# Tuning a nanobody against an acylphosphatase

The starting design was a 122-residue nanobody (VHH), modelled with all three of its binding loops against an acylphosphatase from Micrococcales.

Target sequence: MSIRVHVLVRGAVQGVGFRAAAEHAARDAGVAGFVRNRTDGTLEAALEGERADVDRVLELLRTGPDGAHVTGVEVEQVPLRDERSFAVR

Starting design: QVQLVESGGGLVQAGGSLRLSCAASGLTLLIQVMGWFRQAPGKEREFVAAIDWRGNTEYADSVKGRFTISRDNSKNTQYLQMNSLKPEDTAVYYCAAKNFTGDLRDFDNGYWGQGTQVTVSS

Predicted starting complex, target first:
Amino acid sequence: MSIRVHVLVRGAVQGVGFRAAAEHAARDAGVAGFVRNRTDGTLEAALEGERADVDRVLELLRTGPDGAHVTGVEVEQVPLRDERSFAVR
Amino acid sequence: QVQLVESGGGLVQAGGSLRLSCAASGLTLLIQVMGWFRQAPGKEREFVAAIDWRGNTEYADSVKGRFTISRDNSKNTQYLQMNSLKPEDTAVYYCAAKNFTGDLRDFDNGYWGQGTQVTVSS
């Protein structure tokens, strides 16, 4: 059964290759949604797919790639969008 | 949805120890912080301890040095080791969890267990 979550990641999370890492992880896991940098300095994502696959991508978001420093995370369940691809925005 | 179930409460003499457990089930990927609160009869519920996803902890001043919060990531379970118990620790202890890391003491919009009674006799 698919779920969709909305994620905000705080810290030193922009300009460190995070969106590319998220895209790679999401495509490897078959997770749809998006990732983007927000003007307030946070990284925003939506992850949609099977729970175990979403959980794997979320673990990457909590950690971040080398060079990132995650200080906070917020995760909220949101309605499905029936997306089939993952976009970097 | 997240469900939280506490265990390990009971009756203990002052100076004794108890270990509380809280197991989370359901959509546990929503949980970023877990914690414990307590409420004695006729008193307001008060913060006891919290632990976030990286293992950072915070404690109420009244329990520092006596209580230790920990978690087992593989089991979605947190623990509260309570040592050197005092009659003043008598309360219903509630497990809590929340979906954001903000103020570690603030669980107002979080998930809550039903509570477990801890009674410390003199």
């Amino acid at each position: 059964m698919s779920i969709r979550v909305h994620v905000l990641v705080r810290g030193a999370v922009q300009g460190v290759g995070f969106r590319a890492a998220a895209e790679h992880a999401a495509r490897d896991a078959g997770v749809a949604g998006f990732v983007r940098n927000r003007t307030d300095g946070t990284l925003e994502a939506a992850l949609e797919g099977e729970r175990a696959d979403v959980d794997r991508v979320l673990e990457l978001l909590r950690t971040g790639p080398d060079g990132a420093h995650v200080t906070g995370v917020e995760v909220e369940q949101v309605p499905l969008r029936d997306e089939r691809s993952f976009a970097v925005r | 949805q997240v469900q939280l179930v506490e265990s390990g409460g009971g009756l203990v003499q002052a100076g004794g120890s108890l270990r509380l457990s809280c197991a989370a089930s359901g959509l546990t990927l929503l949980i970023q912080v877990m914690g414990w609160f307590r409420q004695a009869p006729g008193k307001e519920r008060e913060f006891v301890a919290a632990i976030d996803w990286r293992g950072n902890t915070e404690y109420a001043d009244s329990v520092k040095g006596r209580f230790t919060i920990s978690r087992d990531n593989s089991k979605n379970t947190q623990y509260l080791q309570m040592n050197s118990l005092k009659p003043e620790d008598t309360a219903v202890y509630y497990c809590a969890a929340k979906n954001f890391t903000g103020d570690l003491r603030d669980f107002d919009n979080g998930y809550w267990g039903q509570g477990t009674q801890v009674t410390v006799s003199s």

Residues are numbered sequentially along each chain, without an antibody numbering scheme. The binder's CDR1 loop reached from a helical surface of the target, bearing Arg51, Leu58 and Arg62, to the target strand running from Val70 to Gln77. CDR2 sat near the Val70 end of that strand, and CDR3 lay along it, hydrogen-bonding to its backbone.

All structures and outcomes came from comparing computer predictions of the interface, and none was measured. Each mutant was judged against the baseline, the best design up to that point.

## 1. Ile31Asp

Ile31Asp, in CDR1, was predicted to weaken binding greatly. Isoleucine had only grazed the target's Arg62, yet with aspartate the model could not place the binder reliably. So slight a contact does not explain the loss, although isoleucine may have supported the loop's shape.

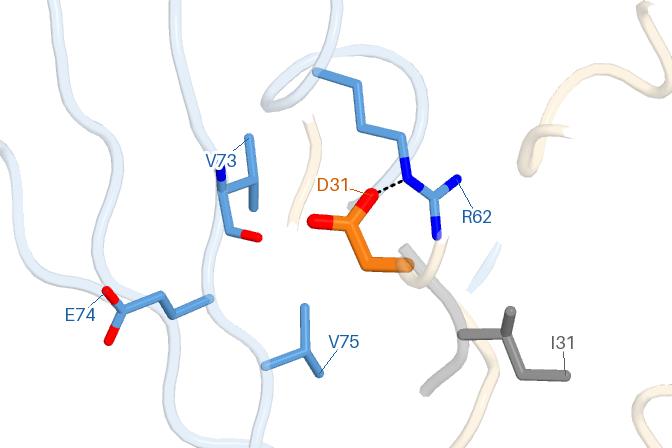
Ile31Asp, with the old side chain in gray, the new one in orange, and target residues Arg62, Val73, Glu74 and Val75 in blue. Throughout, dashed lines are the polar contacts of just the one model drawn; only those that persist from model to model count as bonds in the text.

## 2. Thr28Trp

With Thr28Trp in CDR1, the modelled interaction got weaker. Threonine had hydrogen-bonded to the target's Arg51, whereas tryptophan found no lasting partner. A small hydroxyl can accept a hydrogen bond from arginine, a role for which the bulky indole was probably unsuited.

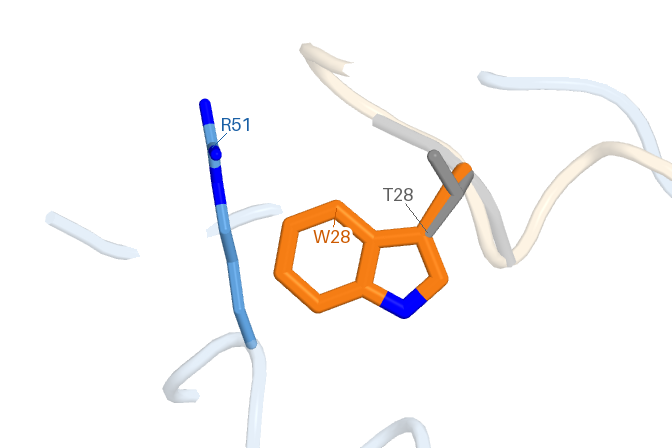
Thr28Trp beside the target's Arg51.

## 3. Ile31His

The Ile31His mutant was far less likely to bind, by the model. Isoleucine's light touch on the target's Arg62 again gave way to an uncertain binding pose. Since both aspartate and histidine did this, the position may need a hydrophobic side chain for reasons the contacts do not reveal.

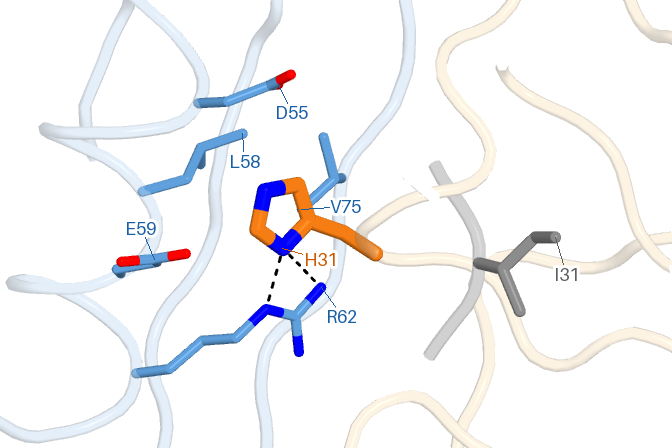
Ile31His with target residues Asp55, Leu58, Glu59, Arg62 and Val75.

## 4. Leu30Asp

Leu30Asp, also in CDR1, sharply diminished predicted binding. Leucine had rested against the target's Val75, Glu76 and Gln77, and the mutant had no dependable placement. Aspartate offered less nonpolar surface and would have brought a negative charge near that glutamate, and either could have contributed.

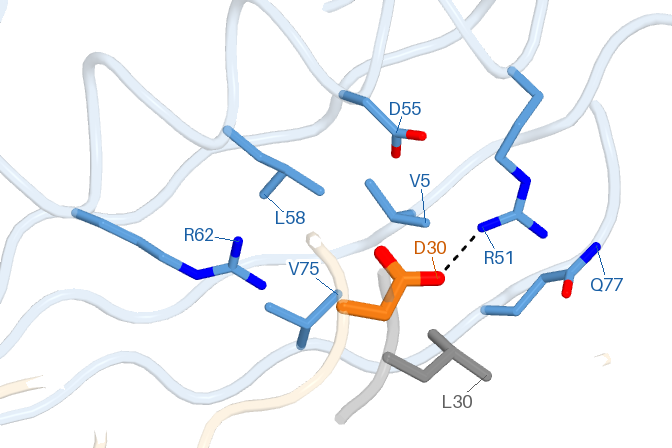
Leu30Asp among target residues including Val5, Leu58, Val75 and Gln77.

## 5. Leu30Ile

The conservative swap Leu30Ile was predicted to weaken binding. Isoleucine kept the target's Val75 but lost Glu76 and Gln77, while the binder's Leu27 came away from the target's Arg51. Isoleucine branches closer to the backbone than leucine, so shape seemed to matter here alongside hydrophobicity.

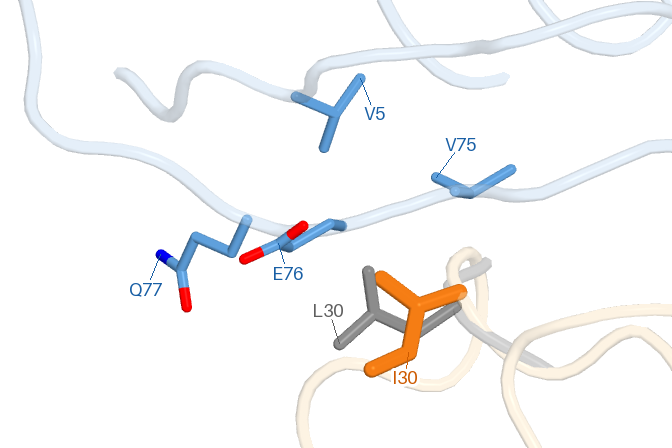
Leu30Ile with target residues Val5, Val75, Glu76 and Gln77.

## 6. Phe100Asn

Phe100Asn, in CDR3, was predicted to strengthen binding, and this mutant replaced the starting design as the baseline. Both side chains lay against the target's Glu74, and the binder's Gln32 lost touch with the target's Val73, so the contacts do not account for the gain. A polar amide may simply have been a better neighbor for glutamate than a phenyl ring.

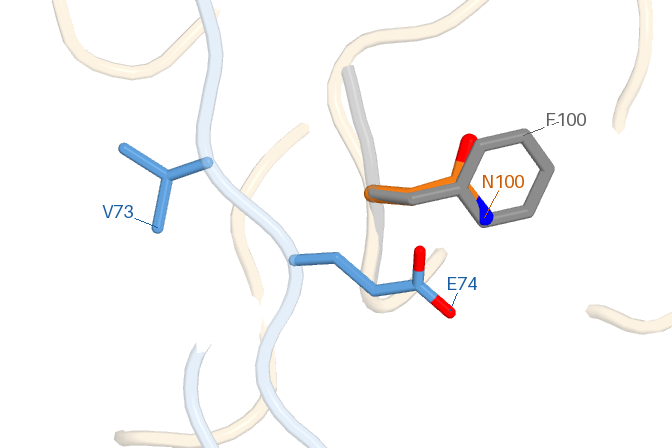
Phe100Asn beside the target's Val73 and Glu74.

## 7. Gly26Ala

After Gly26Ala in CDR1, the modelled interaction became much weaker. Glycine's backbone had hydrogen-bonded to the target's Arg51, but alanine made no persistent contact. The binder's Thr28 also lost its bond to that arginine, and its Trp53 and Thr101 no longer nestled against the target's Val70 and Val73, respectively. Such widespread effects from a methyl group suggested that the loop relied on glycine's small size or backbone freedom.

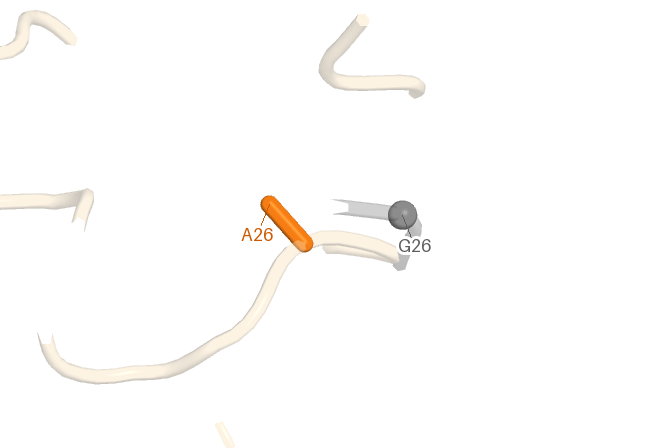
Gly26Ala, with the earlier binder overlaid on the new pose.

## 8. Leu30Asp

Leu30Asp was tried again, now alongside Asn100, and left the design far less likely to bind, by the model. Where leucine had covered the target's Val75, Glu76 and Gln77, aspartate again yielded no trustworthy pose. The CDR3 swap evidently could not compensate.

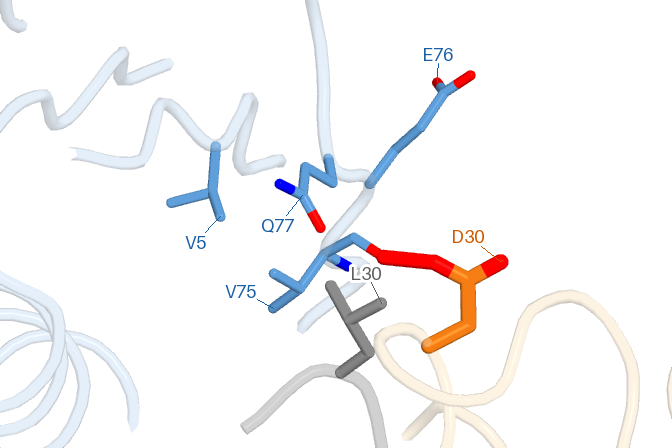
Leu30Asp with target residues Val5, Val75, Glu76 and Gln77.

## 9. Gly26Ile

Gly26Ile was predicted to diminish binding severely. The target's Arg51 lost its hydrogen bonds to binder positions 26 and 28. The binder's Leu27 also parted from the target's Ile3, as did its Leu30 from the target's Val75. A branched side chain in place of glycine probably distorted this stretch of CDR1.

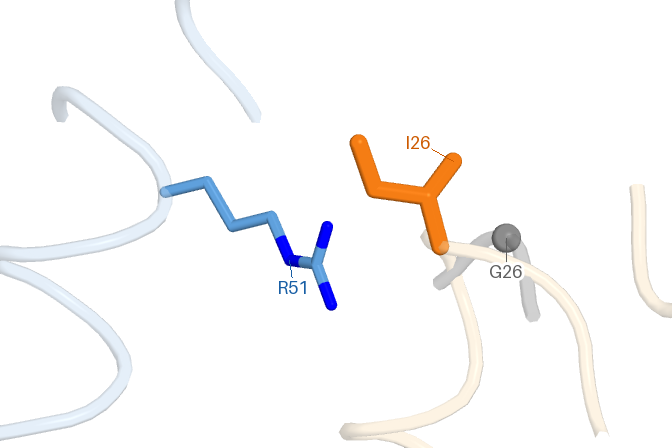
Gly26Ile and the target's Arg51.

## 10. Leu27Thr

The modelled interaction weakened with Leu27Thr in CDR1. Leucine had fitted against the target's Ile3, Arg51 and Gln77. Threonine touched only the arginine, gaining a hydrogen bond to it as the binder's Thr28 lost its own. The new bond apparently did not repay these losses.

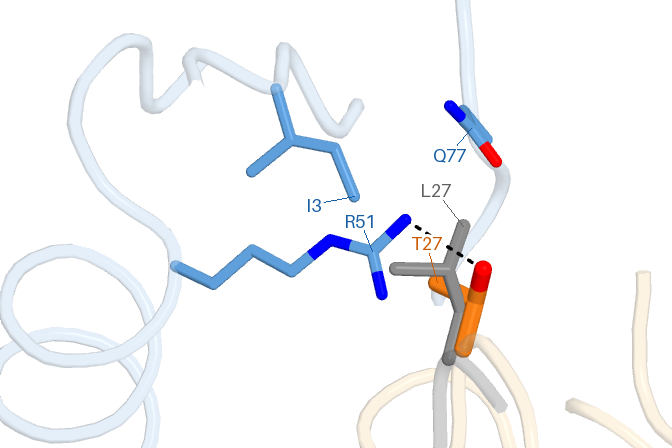
Leu27Thr with target residues Ile3, Arg51 and Gln77.

## 11. Leu27Asn

Leu27Asn made binding much less likely, by the model. Asparagine hydrogen-bonded to the target's Gln77 but reproduced none of leucine's snug fit against that residue, Ile3 or Arg51. Together with the threonine result, this suggested that nonpolar contact was worth more here than an added hydrogen bond.

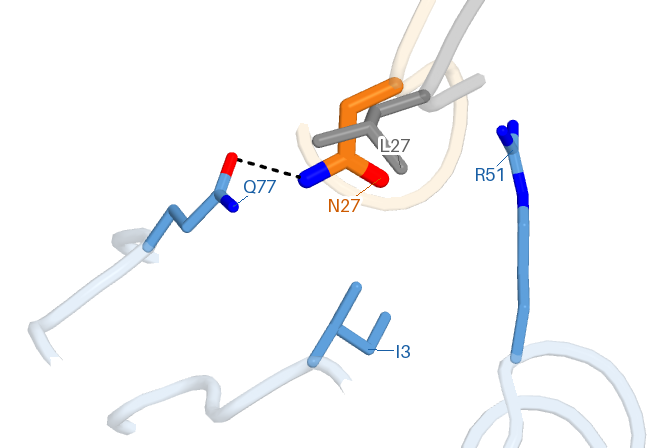
Leu27Asn near the target's Ile3, Arg51 and Gln77.

## 12. Trp53Leu

Predicted binding fell steeply with Trp53Leu in CDR2. Tryptophan had spanned the target's Arg62, Val70, Gly72 and Val73, whereas leucine reached only Arg62. The binder's Thr101 also lost its close fit against the target's Val73. Although hydrophobic, leucine seemed too small to bridge helix and strand.

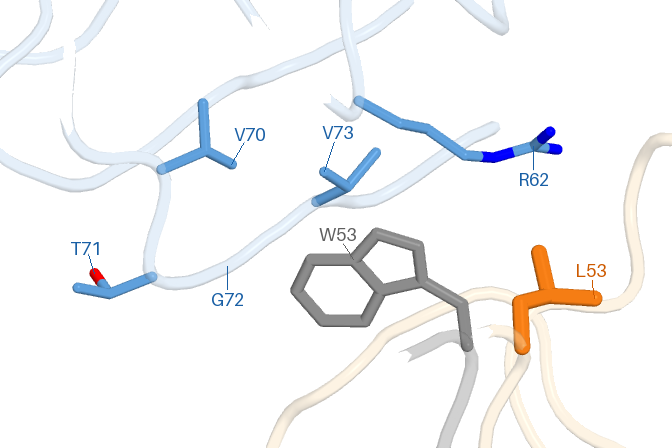
Trp53Leu with the target's Arg62 and Val70 through Val73.

## 13. Gly26Ser

Gly26Ser was predicted to weaken binding, though less than alanine or isoleucine had. Serine preserved the backbone hydrogen bond to the target's Arg51, which may explain the milder loss. Even so, the binder's Thr28 lost its bond to that arginine, and its Leu27 left the target's Ile3. Every side chain tried here disturbed neighboring contacts.

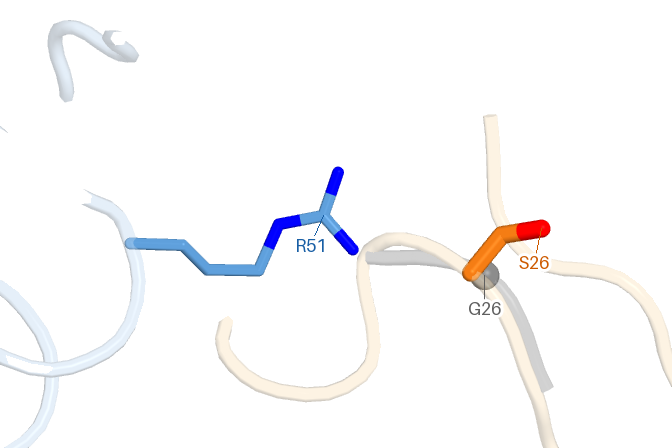
Gly26Ser beside the target's Arg51.

## 14. Gln32Leu

With Gln32Leu in CDR1, the design was less likely to bind, by the model. Glutamine had hydrogen-bonded to the target's Arg62 and touched its Val75. Leucine lay against the target's Arg62, Val73 and Val75 but could not form that bond, and the binder's Trp53 lost the target's Val70. In contrast to position 27, this site appeared to value a hydrogen bond over broader nonpolar contact.

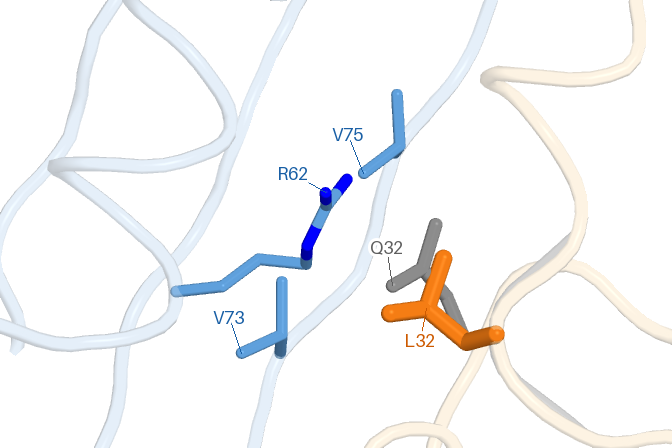
Gln32Leu with target residues Arg62, Val73 and Val75.

## 15. Gly102Trp

Gly102Trp, in CDR3, was predicted to boost binding and joined Phe100Asn in the baseline. Glycine had made no consistent contact, whereas tryptophan spread over the target's Arg10, Gly72, Val73 and Glu74 and hydrogen-bonded to that glutamate. An indole offers both a broad face and a hydrogen-bond donor. The new contacts probably outweighed the looser fit of the binder's Thr101 against the target's Val73.

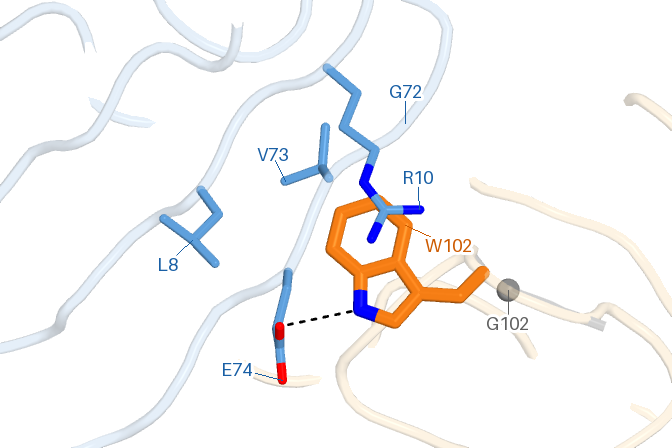
Gly102Trp with target residues Leu8, Arg10, Gly72, Val73 and Glu74.

## 16. Trp53Gln

Trp53Gln made the modelled interaction far weaker. Like leucine at this position, glutamine kept the target's Arg62 but gave up Val70, Gly72 and Val73. A new contact between the binder's Leu29 and the target's Arg51 did not make up for it. Similar losses with polar and nonpolar replacements pointed to the importance of the large ring.

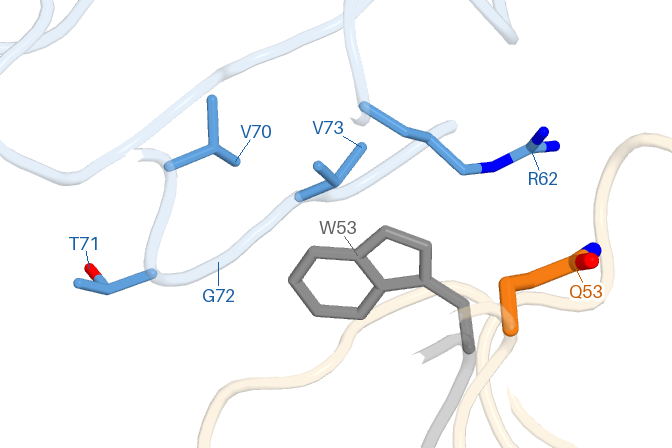
Trp53Gln with the target's Arg62 and Val70 through Val73.

## 17. Thr101Asn

With Thr101Asn in CDR3, the modelled interaction got stronger, and the swap was kept. Threonine had bonded to the backbone of the target's Val73 through both its own backbone and its side chain. Asparagine gave up the backbone pairing, but its side chain bonded to the target backbone at Thr71 and Val73, and it rested on Gly72. The amide's longer reach may explain the gain. Elsewhere, the binder's Gln32 regained the target's Val73, its Trp53 lost the target's Val70, and its Trp102 lost the hydrogen bond to the target's Glu74.

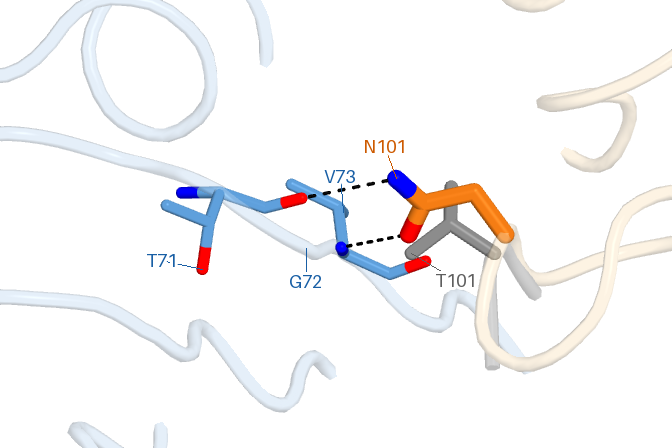
Thr101Asn beside the target's Thr71, Gly72 and Val73.

## The final design and what the target wants

The best design carried Phe100Asn, Thr101Asn and Gly102Trp, all in CDR3, and was far more likely to bind than the starting design, by the model, which placed its interface with confidence.

Final design: QVQLVESGGGLVQAGGSLRLSCAASGLTLLIQVMGWFRQAPGKEREFVAAIDWRGNTEYADSVKGRFTISRDNSKNTQYLQMNSLKPEDTAVYYCAAKNNNWDLRDFDNGYWGQGTQVTVSS

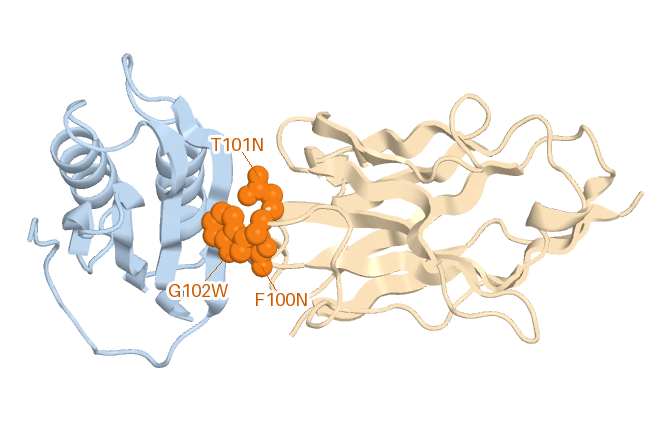
The whole final complex, with the target in pale blue, the binder in pale orange, and the binder's Asn100, Asn101 and Trp102 side chains as orange spheres.

The predictions favor a binder that holds the target's helical surface and neighboring strand together. In CDR1, they favor Gly26 and Thr28 for hydrogen bonds to the target's Arg51, leucines at 27 and 30 for close nonpolar contact, and Gln32 as a polar partner for the target's Arg62. They also favor keeping the binder's Ile31, despite its marginal contact, and the broad ring of its Trp53 between helix and strand.

In CDR3, where the unaltered Asn99 paired with the target's Val75, the predictions favor asparagine at 100 beside the target's Glu74, asparagine at 101 to bond with the strand's backbone, and tryptophan at 102 to reach the target's Arg10. They argue against adding a side chain at binder position 26, putting polar or charged residues at 27, 30 or 31, and shrinking the ring at 53. They likewise disfavor tryptophan at 28, isoleucine at 30 and leucine at 32.